The target was a BFN domain-containing protein from Nocardia, or possibly a single domain of it. Its binding site combined a helical face, strand residues and neighboring loops, and the binder was a 66-residue minibinder.

Target sequence: MREVHVVGIRVSDEQAAGEEPKSRAVLMLREALGARRYVPVAIGNAEATAVVLEQEGVTPVEPLTHDLINNLLVALGHPLLEVQISDYRDGTFKSDLIFHGALRVPARVSDAVNVAMRARAPIYVDEQVLDEVALVERSETEG

Starting binder sequence: GKTVRILPRGSVDTFDAKGRPKRTELVFKLEYEDGILKVHPIIKVIVGDDVKDELLHEQTFPVKPQ

Backbone model:
């Protein structure tokens, strides 16, 4: 397992053969050490907004879904310890929320990362997953 | 009044099906008004002089004044 950090939300312009071009938000993760490879993760608009709001320090009057999940975990005495991204198959990541006693709860990676950001919990990716999907280096324009 | 923040989240340069240069940009537009935050994710696609905005679903949140 290799630790990754959340870079943030970026744009991707993907085109499948025989389909219209598809522009979408992606969640960008990066290895904390070593080769510092990037991991692009498909993400829905609601989950991407939650990432952006957390990074910008925006605090709504009422907790958003991922805030509520973290608040609930803390209130029940089961804070999130870490996230593990353990598999990648057919464009889909497999991830789990990890708790004391080796308890594992499966989650979409976009939700797991959003909860981890709020919990300040580390995120790990299996080395085999990194070898399959990670980008060694990117040249990009960011604002 | 109304406060607007524009949060760029990167761009990619590619080519369209006709080989023309194409730039795709992602922007989050945050509008603060009367204790309400509106978040507009926008994908801008630029080919030559043509600009097409794809407005993604807006989300609205009550916020504390700060």
């Amino acid at each position: 397992m290799r630790e990754v950090h959340v870079v943030g939300i970026r744009v991707s312009d993907e085109q499948a053969a025989g389909e219209e071009p598809k522009s979408r938000a992606v969640l960008m993760l990066r290895e904390a050490l070593g080769a510092r490879r990037y991991v692009p993760v498909a993400i829905g608009n609601a989950e991407a907004t939650a990432v952006v709001l957390e990074q910008e320090g925006v605090t709504p009057v009422e907790p958003l879904t991922h805030d509520l999940i973290n608040n609930l975990l803390v209130a029940l005495g089961h804070p999130l310890l870490e996230v593990q991204i353990s598999d990648y198959r057919d464009g889909t990541f497999k991830s789990d929320l990890i708790f004391h006693g080796a308890l594992r709860v499966p989650a979409r990676v976009s939700d797991a990362v959003n909860v981890a950001m709020r919990a300040r919990a580390p995120i790990y990716v299996d080395e085999q997953v990194l070898d399959e999907v990670a980008l060694v280096e990117r040249s990009e324009t960011e604002g | 009044g109304k406060t607007v923040r524009i949060l760029p989240r990167g761009s990619v340069d590619t080519f369209d099906a006709k080989g023309r240069p194409k730039r795709t940009e992602l922007v989050f537009k945050l509008e603060y008004e009367d204790g309400i935050l509106k978040v507009h994710p926008i994908i801008k696609v630029i080919v030559g002089d043509d600009v097409k905005d794809e407005l993604l679903h807006e989300q609205t949140f009550p916020v504390k004044p700060q």

On the target, the helical face ran through N45, A46, A48, T49, V52, L53 and E56. The strands contributed I9, R10, V11 and A25, and the loops supplied S12, D13, R24 and the stretch from V58 to L64. The starting binder met this surface mainly with its own strands. Every substitution below was made in the binder, and all structures and outcomes came from computer predictions of the interface, not from measurements.

Trial 1 made the substitution L37->V, and when it was modeled, the complex with the target was essentially unaffected. L37, on the binder's third strand, had only grazed target L53 and V58. The shorter valine held no steady contact, while binder T24 picked up packing against target V11. The leucine apparently had little to lose in this pose, and the starting design was kept.

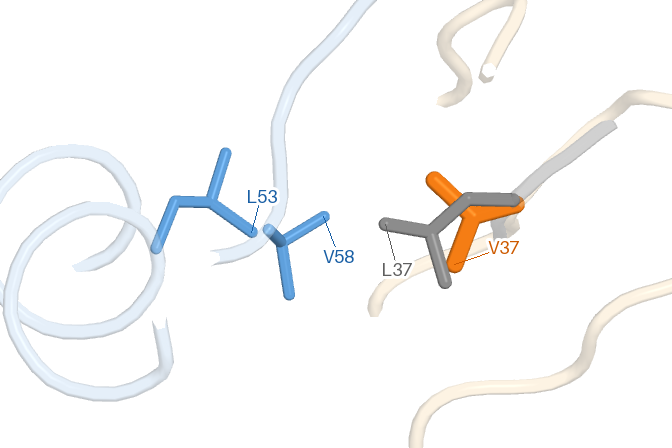
L37->V beside target L53 and V58, with the old side chain in gray, the new one in orange and the target's residues in blue. In every panel, a dashed line is a polar contact in that particular model; the discussion ignores those that don't recur across predictions.

Trial 2 introduced L7->Q, which, if tested, should come out behind the best design so far. L7, on the first strand, had packed against target E56, and with glutamine the binder could no longer be placed with confidence. A glutamate has nonpolar carbons beneath its charged tip, and leucine may have covered these better than a polar amide could. The substitution was dropped.

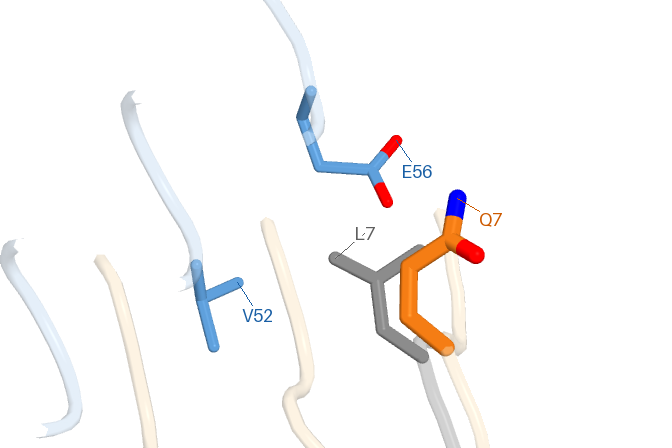
L7->Q with target V52 and E56.

Trial 3 introduced K64->R, predicted to be a neutral change for binding. In the binder's C-terminal loop, the lysine had brushed target T59 and V61, and the arginine brushed only V61. Exchanging one long, positive side chain for another at so loose a contact would be expected to matter little. The starting design remained the best so far.

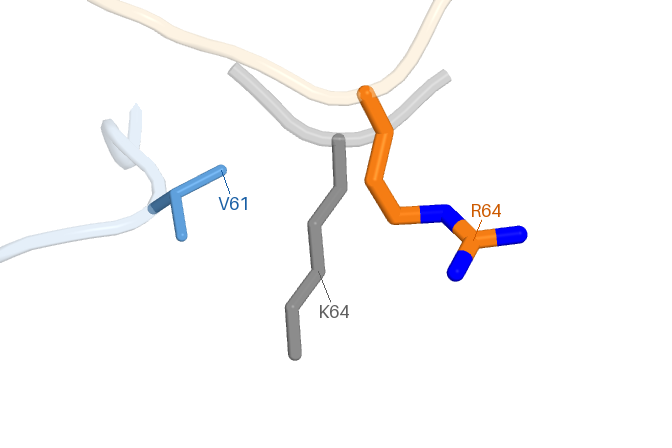
K64->R next to target V61.

In trial 4, the L7->M variant lost to the best design so far on predicted affinity. The leucine's packing on target E56 again gave way to an uncertain pose. Because methionine is nonpolar, polarity alone could not explain both results at this position. Glutamine and methionine are both unbranched and flexible, which suggested that leucine's compact, branched shape mattered. L7 stayed.

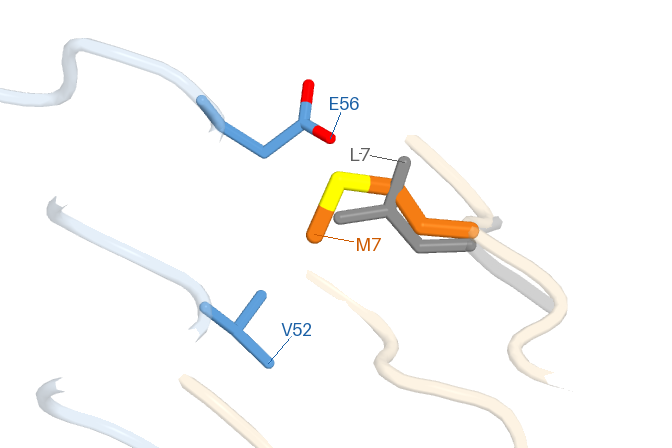
L7->M with target V52 and E56.

Trial 5 combined T14->I, V39->Q, P62->V and V63->Y, and the modeled complex was greatly destabilized. Binder T14 had packed on and hydrogen-bonded to target D13, and V39 had packed on target T49. P62, on the fifth strand, had lain against target V61 and shared a backbone hydrogen bond with it, while V63 only skimmed the same loop.

The variant had no reliable pose. Isoleucine lacks threonine's hydroxyl, glutamine brings polarity to a packing position, and valine lacks the ring that restrains proline's backbone. Any of these, or the bulky tyrosine, could have contributed, and none was kept.

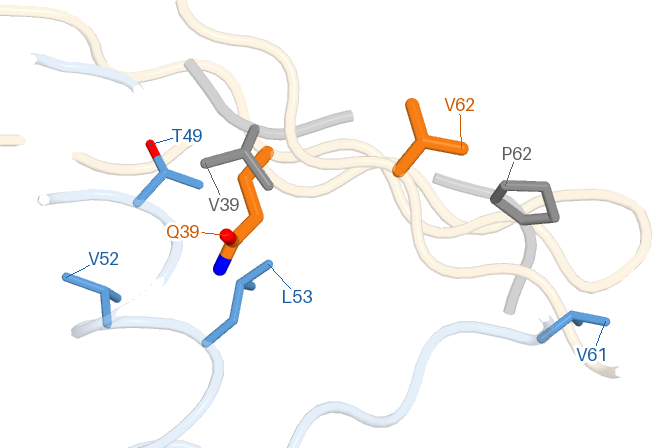
V39->Q and P62->V, laid onto the earlier design's pose, with target T49, V52, L53 and V61.

Trial 6 brought together R9->D, S11->N, V39->H and F61->V, a set expected to fall far behind the best design so far if tested. Binder R9, on the first strand, had packed on target I9 and formed a salt bridge with E56, despite lying near the like-charged R10. Binder S11 had made only glancing contact, V39 had rested on target T49, and F61 had fitted among target T49, L53, P60 and L64.

No dependable binding arrangement emerged. Aspartate could have been repelled by E56, and valine could fill little of the space left by an aromatic ring, but the effects were not separable. The set was discarded.

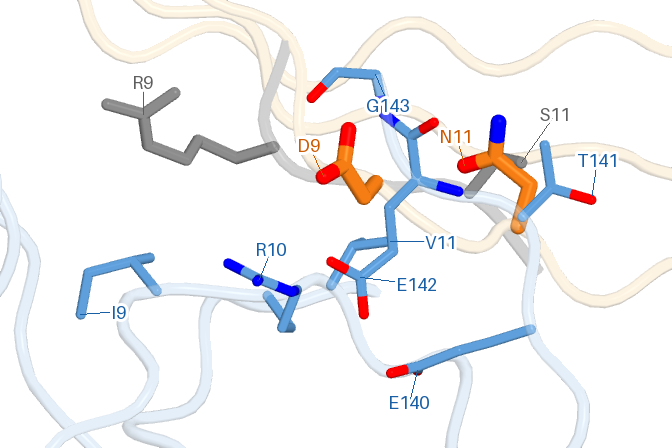
R9->D and S11->N, laid onto the earlier design's pose, with target I9, R10, V11 and E140 to G143.

Trial 7 introduced R9->N alone, and it was a large setback for predicted binding. The arginine had reached both target I9 and E56, whereas the asparagine variant did not settle convincingly on the target. Arginine offers a long hydrocarbon stem as well as a charge, and the short, polar asparagine removed both. This trial could not tell which loss mattered more. R9 was retained.

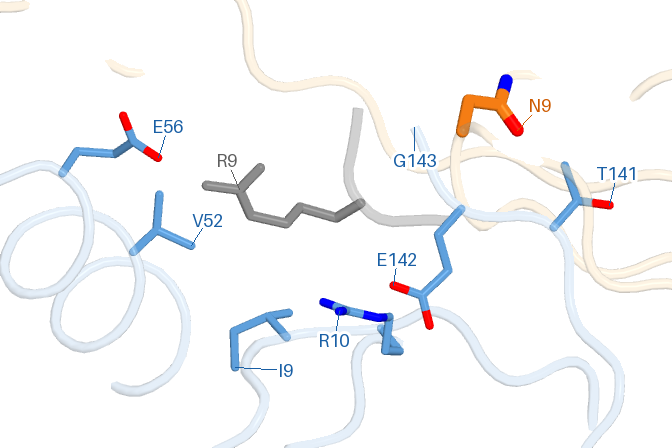
R9->N, laid onto the earlier design's pose, with nearby target residues including I9, R10, V52 and E56.

In trial 8, the variant carrying L7->Q, P8->L, L37->K and F61->Y lost heavily on computed affinity. Binder L7 had packed on target E56, P8 had no steady contact, L37 had lain at the edge of target L53 and V58, and F61 had occupied its largely nonpolar patch. The variant's placement was uncertain. L7->Q had already been unfavorable alone, and a lysine charge or tyrosine hydroxyl near nonpolar residues may have added to the cost. Nothing was carried forward.

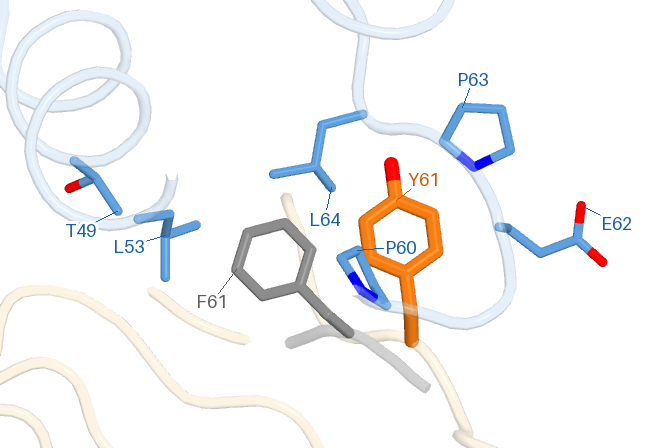
F61->Y among target T49, L53, P60, E62, P63 and L64.

When R9->Q, G10->D, T24->S and F61->N were modeled together in trial 9, the complex was strongly destabilized. Binder R9 and F61 had both made substantial contacts, while G10 and T24 had only light ones around target V11. No trustworthy pose remained. A small amide seemed a poor match for target L53, P60 and L64, although position 61 had never been changed alone and could not be singled out. The starting design still stood.

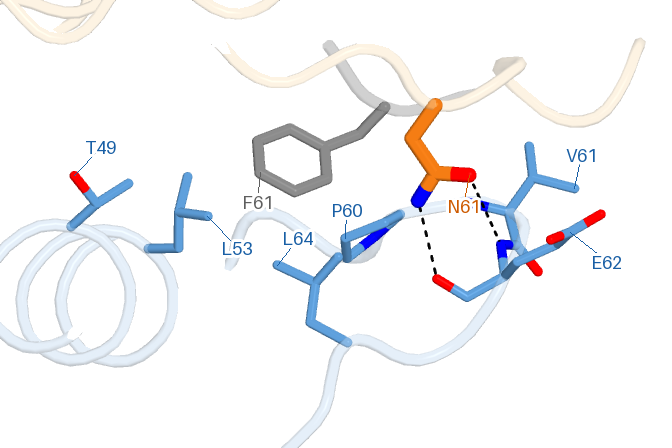
F61->N among target T49, L53, P60, V61, E62 and L64.

Trial 10 made I43->L, which, if tested, should come out far ahead of the best design so far. On the third strand, the isoleucine had packed on target S23 and R24, and the leucine packed only on S23. Elsewhere, binder R9 gained a backbone hydrogen bond with target V11, and binder L56 and H57 engaged target N45 through a backbone hydrogen bond and packing, respectively. Binder T14 and K22 lost their polar links to target D13, and Q59 lost its hydrogen bond to target T49.

The local contact did not explain so large a gain. Moving the side chain's branch away from the backbone may have let the whole binder seat differently. This variant became the best design so far.

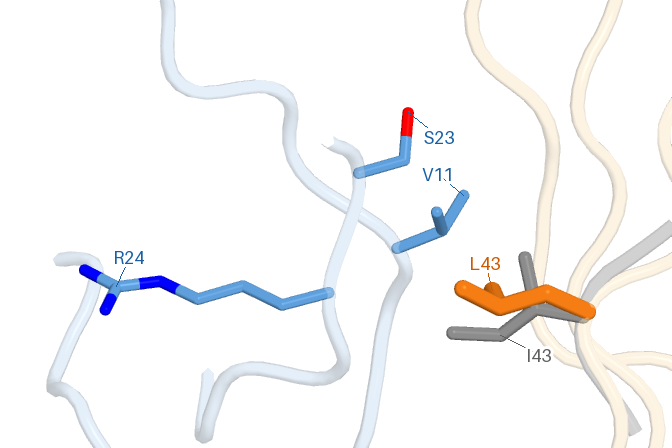
I43->L with target V11, S23 and R24.

Trial 11 introduced K64->R into this new background, where it was again a neutral change for predicted binding. The lysine had lightly touched target V61, and the arginine lightly touched T59 as well. A backbone hydrogen bond also appeared between binder A17 and target E20, without an evident benefit. The substitution was not adopted.

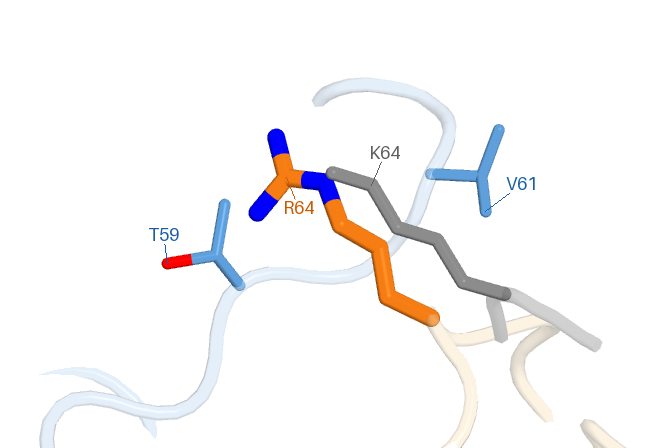
K64->R with target T59 and V61.

In trial 12, the G10->L variant lost by a wide margin on predicted affinity. Binder G10 had made only slight contact with target V11, yet leucine left the pose unresolved. The glycine sat directly beside R9, whose backbone now bonded to V11. A side chain there may have crowded the two strands or disfavored a backbone shape that glycine allows. G10 was kept.

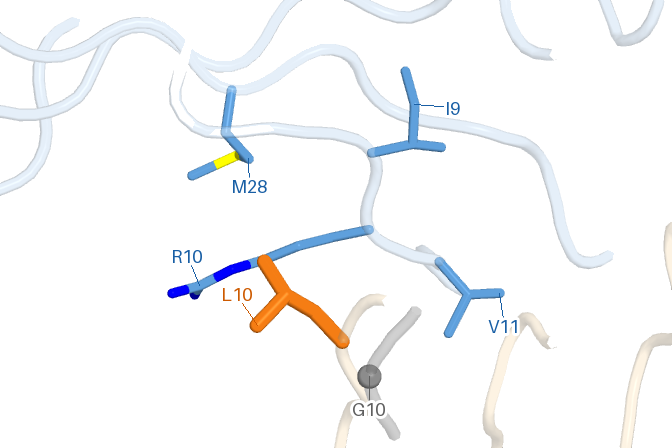
G10->L near target I9, R10, V11 and M28.

When L43->E was modeled in trial 13, the complex was stabilized. The leucine had packed on target S23, whereas the glutamate packed on target R24 and formed a salt bridge with it. Binder T24 also shifted from target S23 to R24, F28 gained packing on target T49, and L37 settled onto target V58. Binder L26 lost its packing on target R10, and F61 lost that on T49.

Glutamate plausibly suited this spot because its carbons could lie along the arginine while its carboxylate met the positive charge. E43 was carried forward in the new best design so far.

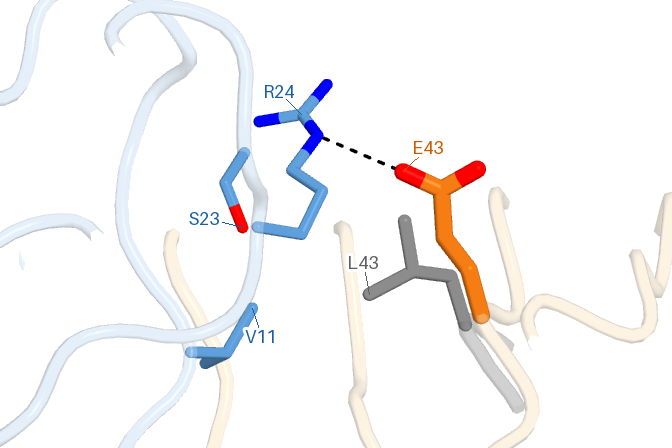
L43->E with target V11, S23 and R24.

Trial 14 introduced G10->S, expected to finish far behind the best design so far if tested. As before, the glycine had hardly touched target V11, and the variant could not be positioned reliably. With a small polar residue faring as poorly as a large nonpolar one, the likely requirement was glycine itself, for its flexibility or its lack of a side chain. G10 again stayed.

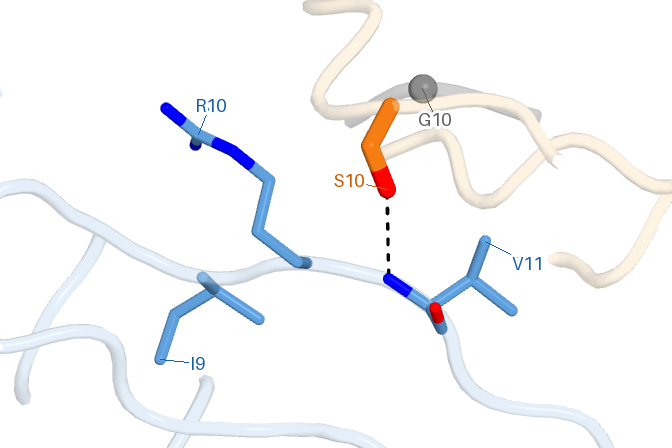
G10->S near target I9, R10 and V11.

Trial 15 introduced R9->M, V12->I, H40->R and K64->R, together an improvement for predicted binding. Binder M9 gave up the salt bridge to target E56, kept the packing on I9 and the backbone bond to V11, and added packing on R10 and V52. Binder I12 extended the valine's contacts with target V11 and S12 to D13. Position 40 had no steady contact before or after. R64 retained a backbone hydrogen bond to target T59 and packing on V61, but no longer packed on T59. Binder F28 lost its packing on target I9.

No single substitution could be credited, although K64->R had been neutral alone in earlier backgrounds. The salt bridge at position 9 was dispensable in this combination. Set beside the asparagine result, this suggested that a long side chain with nonpolar surface was what counted there. All four substitutions were carried forward.

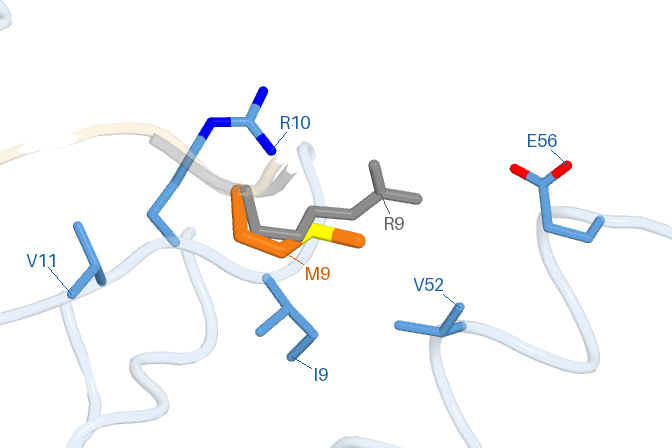
R9->M with target I9, R10, V11, V52 and E56.

In trial 16, the L56->H variant lost badly to the best design so far on computed affinity. The leucine, in a binder loop, had packed on target N45, which the histidine scarcely reached. Binder V39 lost its packing on target L53, and H57 lost that on target A46. Binder F28 regained target I9, Q59 packed on and hydrogen-bonded to target T49, and K22 moved away from the like-charged target R24, but these changes did not compensate. A flat, polar ring probably fitted the start of the helix less well than leucine. L56 was kept.

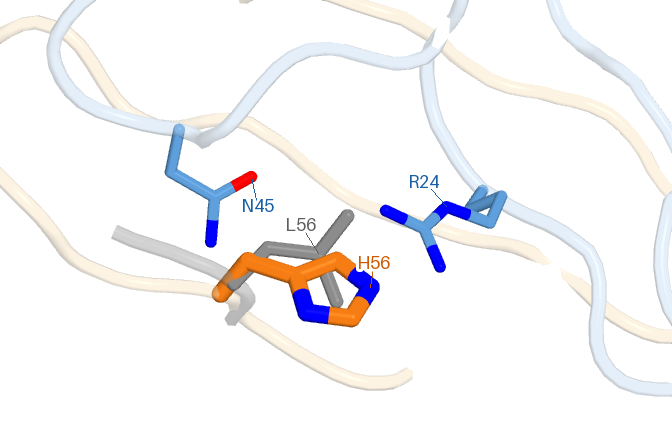
L56->H with target R24 and N45.

The best design overall was the one from trial 15, which differed from the start by R9->M, V12->I, H40->R, I43->E and K64->R. It was predicted to bind far better than the starting design, and its interface was modeled with confidence.

Final binder sequence: GKTVRILPMGSIDTFDAKGRPKRTELVFKLEYEDGILKVRPIEKVIVGDDVKDELLHEQTFPVRPQ

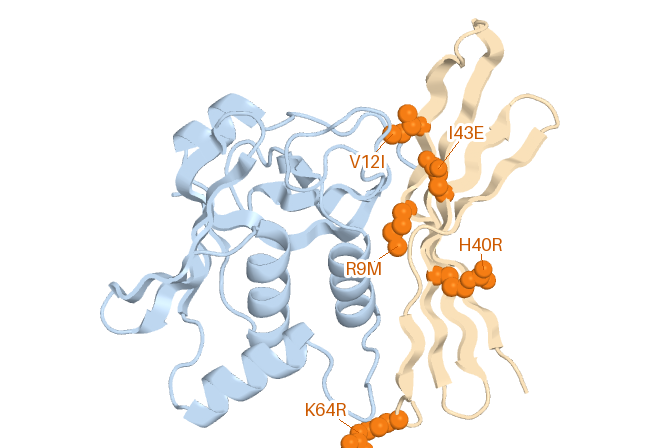
The whole final complex, with the target in pale blue, the binder in pale orange and the side chains that differ from the start as orange spheres.

For this target, the predictions favored broad nonpolar packing, supported by backbone hydrogen bonds and salt bridges. On the binder's first strand, they favored leucine at 7 against target E56, glycine at 10, and a long side chain such as methionine at 9, reaching target I9, R10 and V52. Binder I12 and L26 covered target V11, while F28, V39 and F61 covered the helical face and adjoining loop. Backbone bonds joined binder positions 9, 62 and 64 to target V11, V61 and T59, respectively. Several of these positions were never varied alone, so their support came mainly from the modeled contacts.

The clearest single-residue preferences also included glutamate at binder position 43, facing target R24, and leucine at 56, against target N45. Binder R5 supplied a salt bridge to target E56, and position 64 accepted lysine or arginine. The predictions argued against replacing G10, putting glutamine or methionine at 7, placing a short polar residue at 9, or using histidine at 56. More tentatively, they discouraged polar residues at 39 and small or polar ones at 61.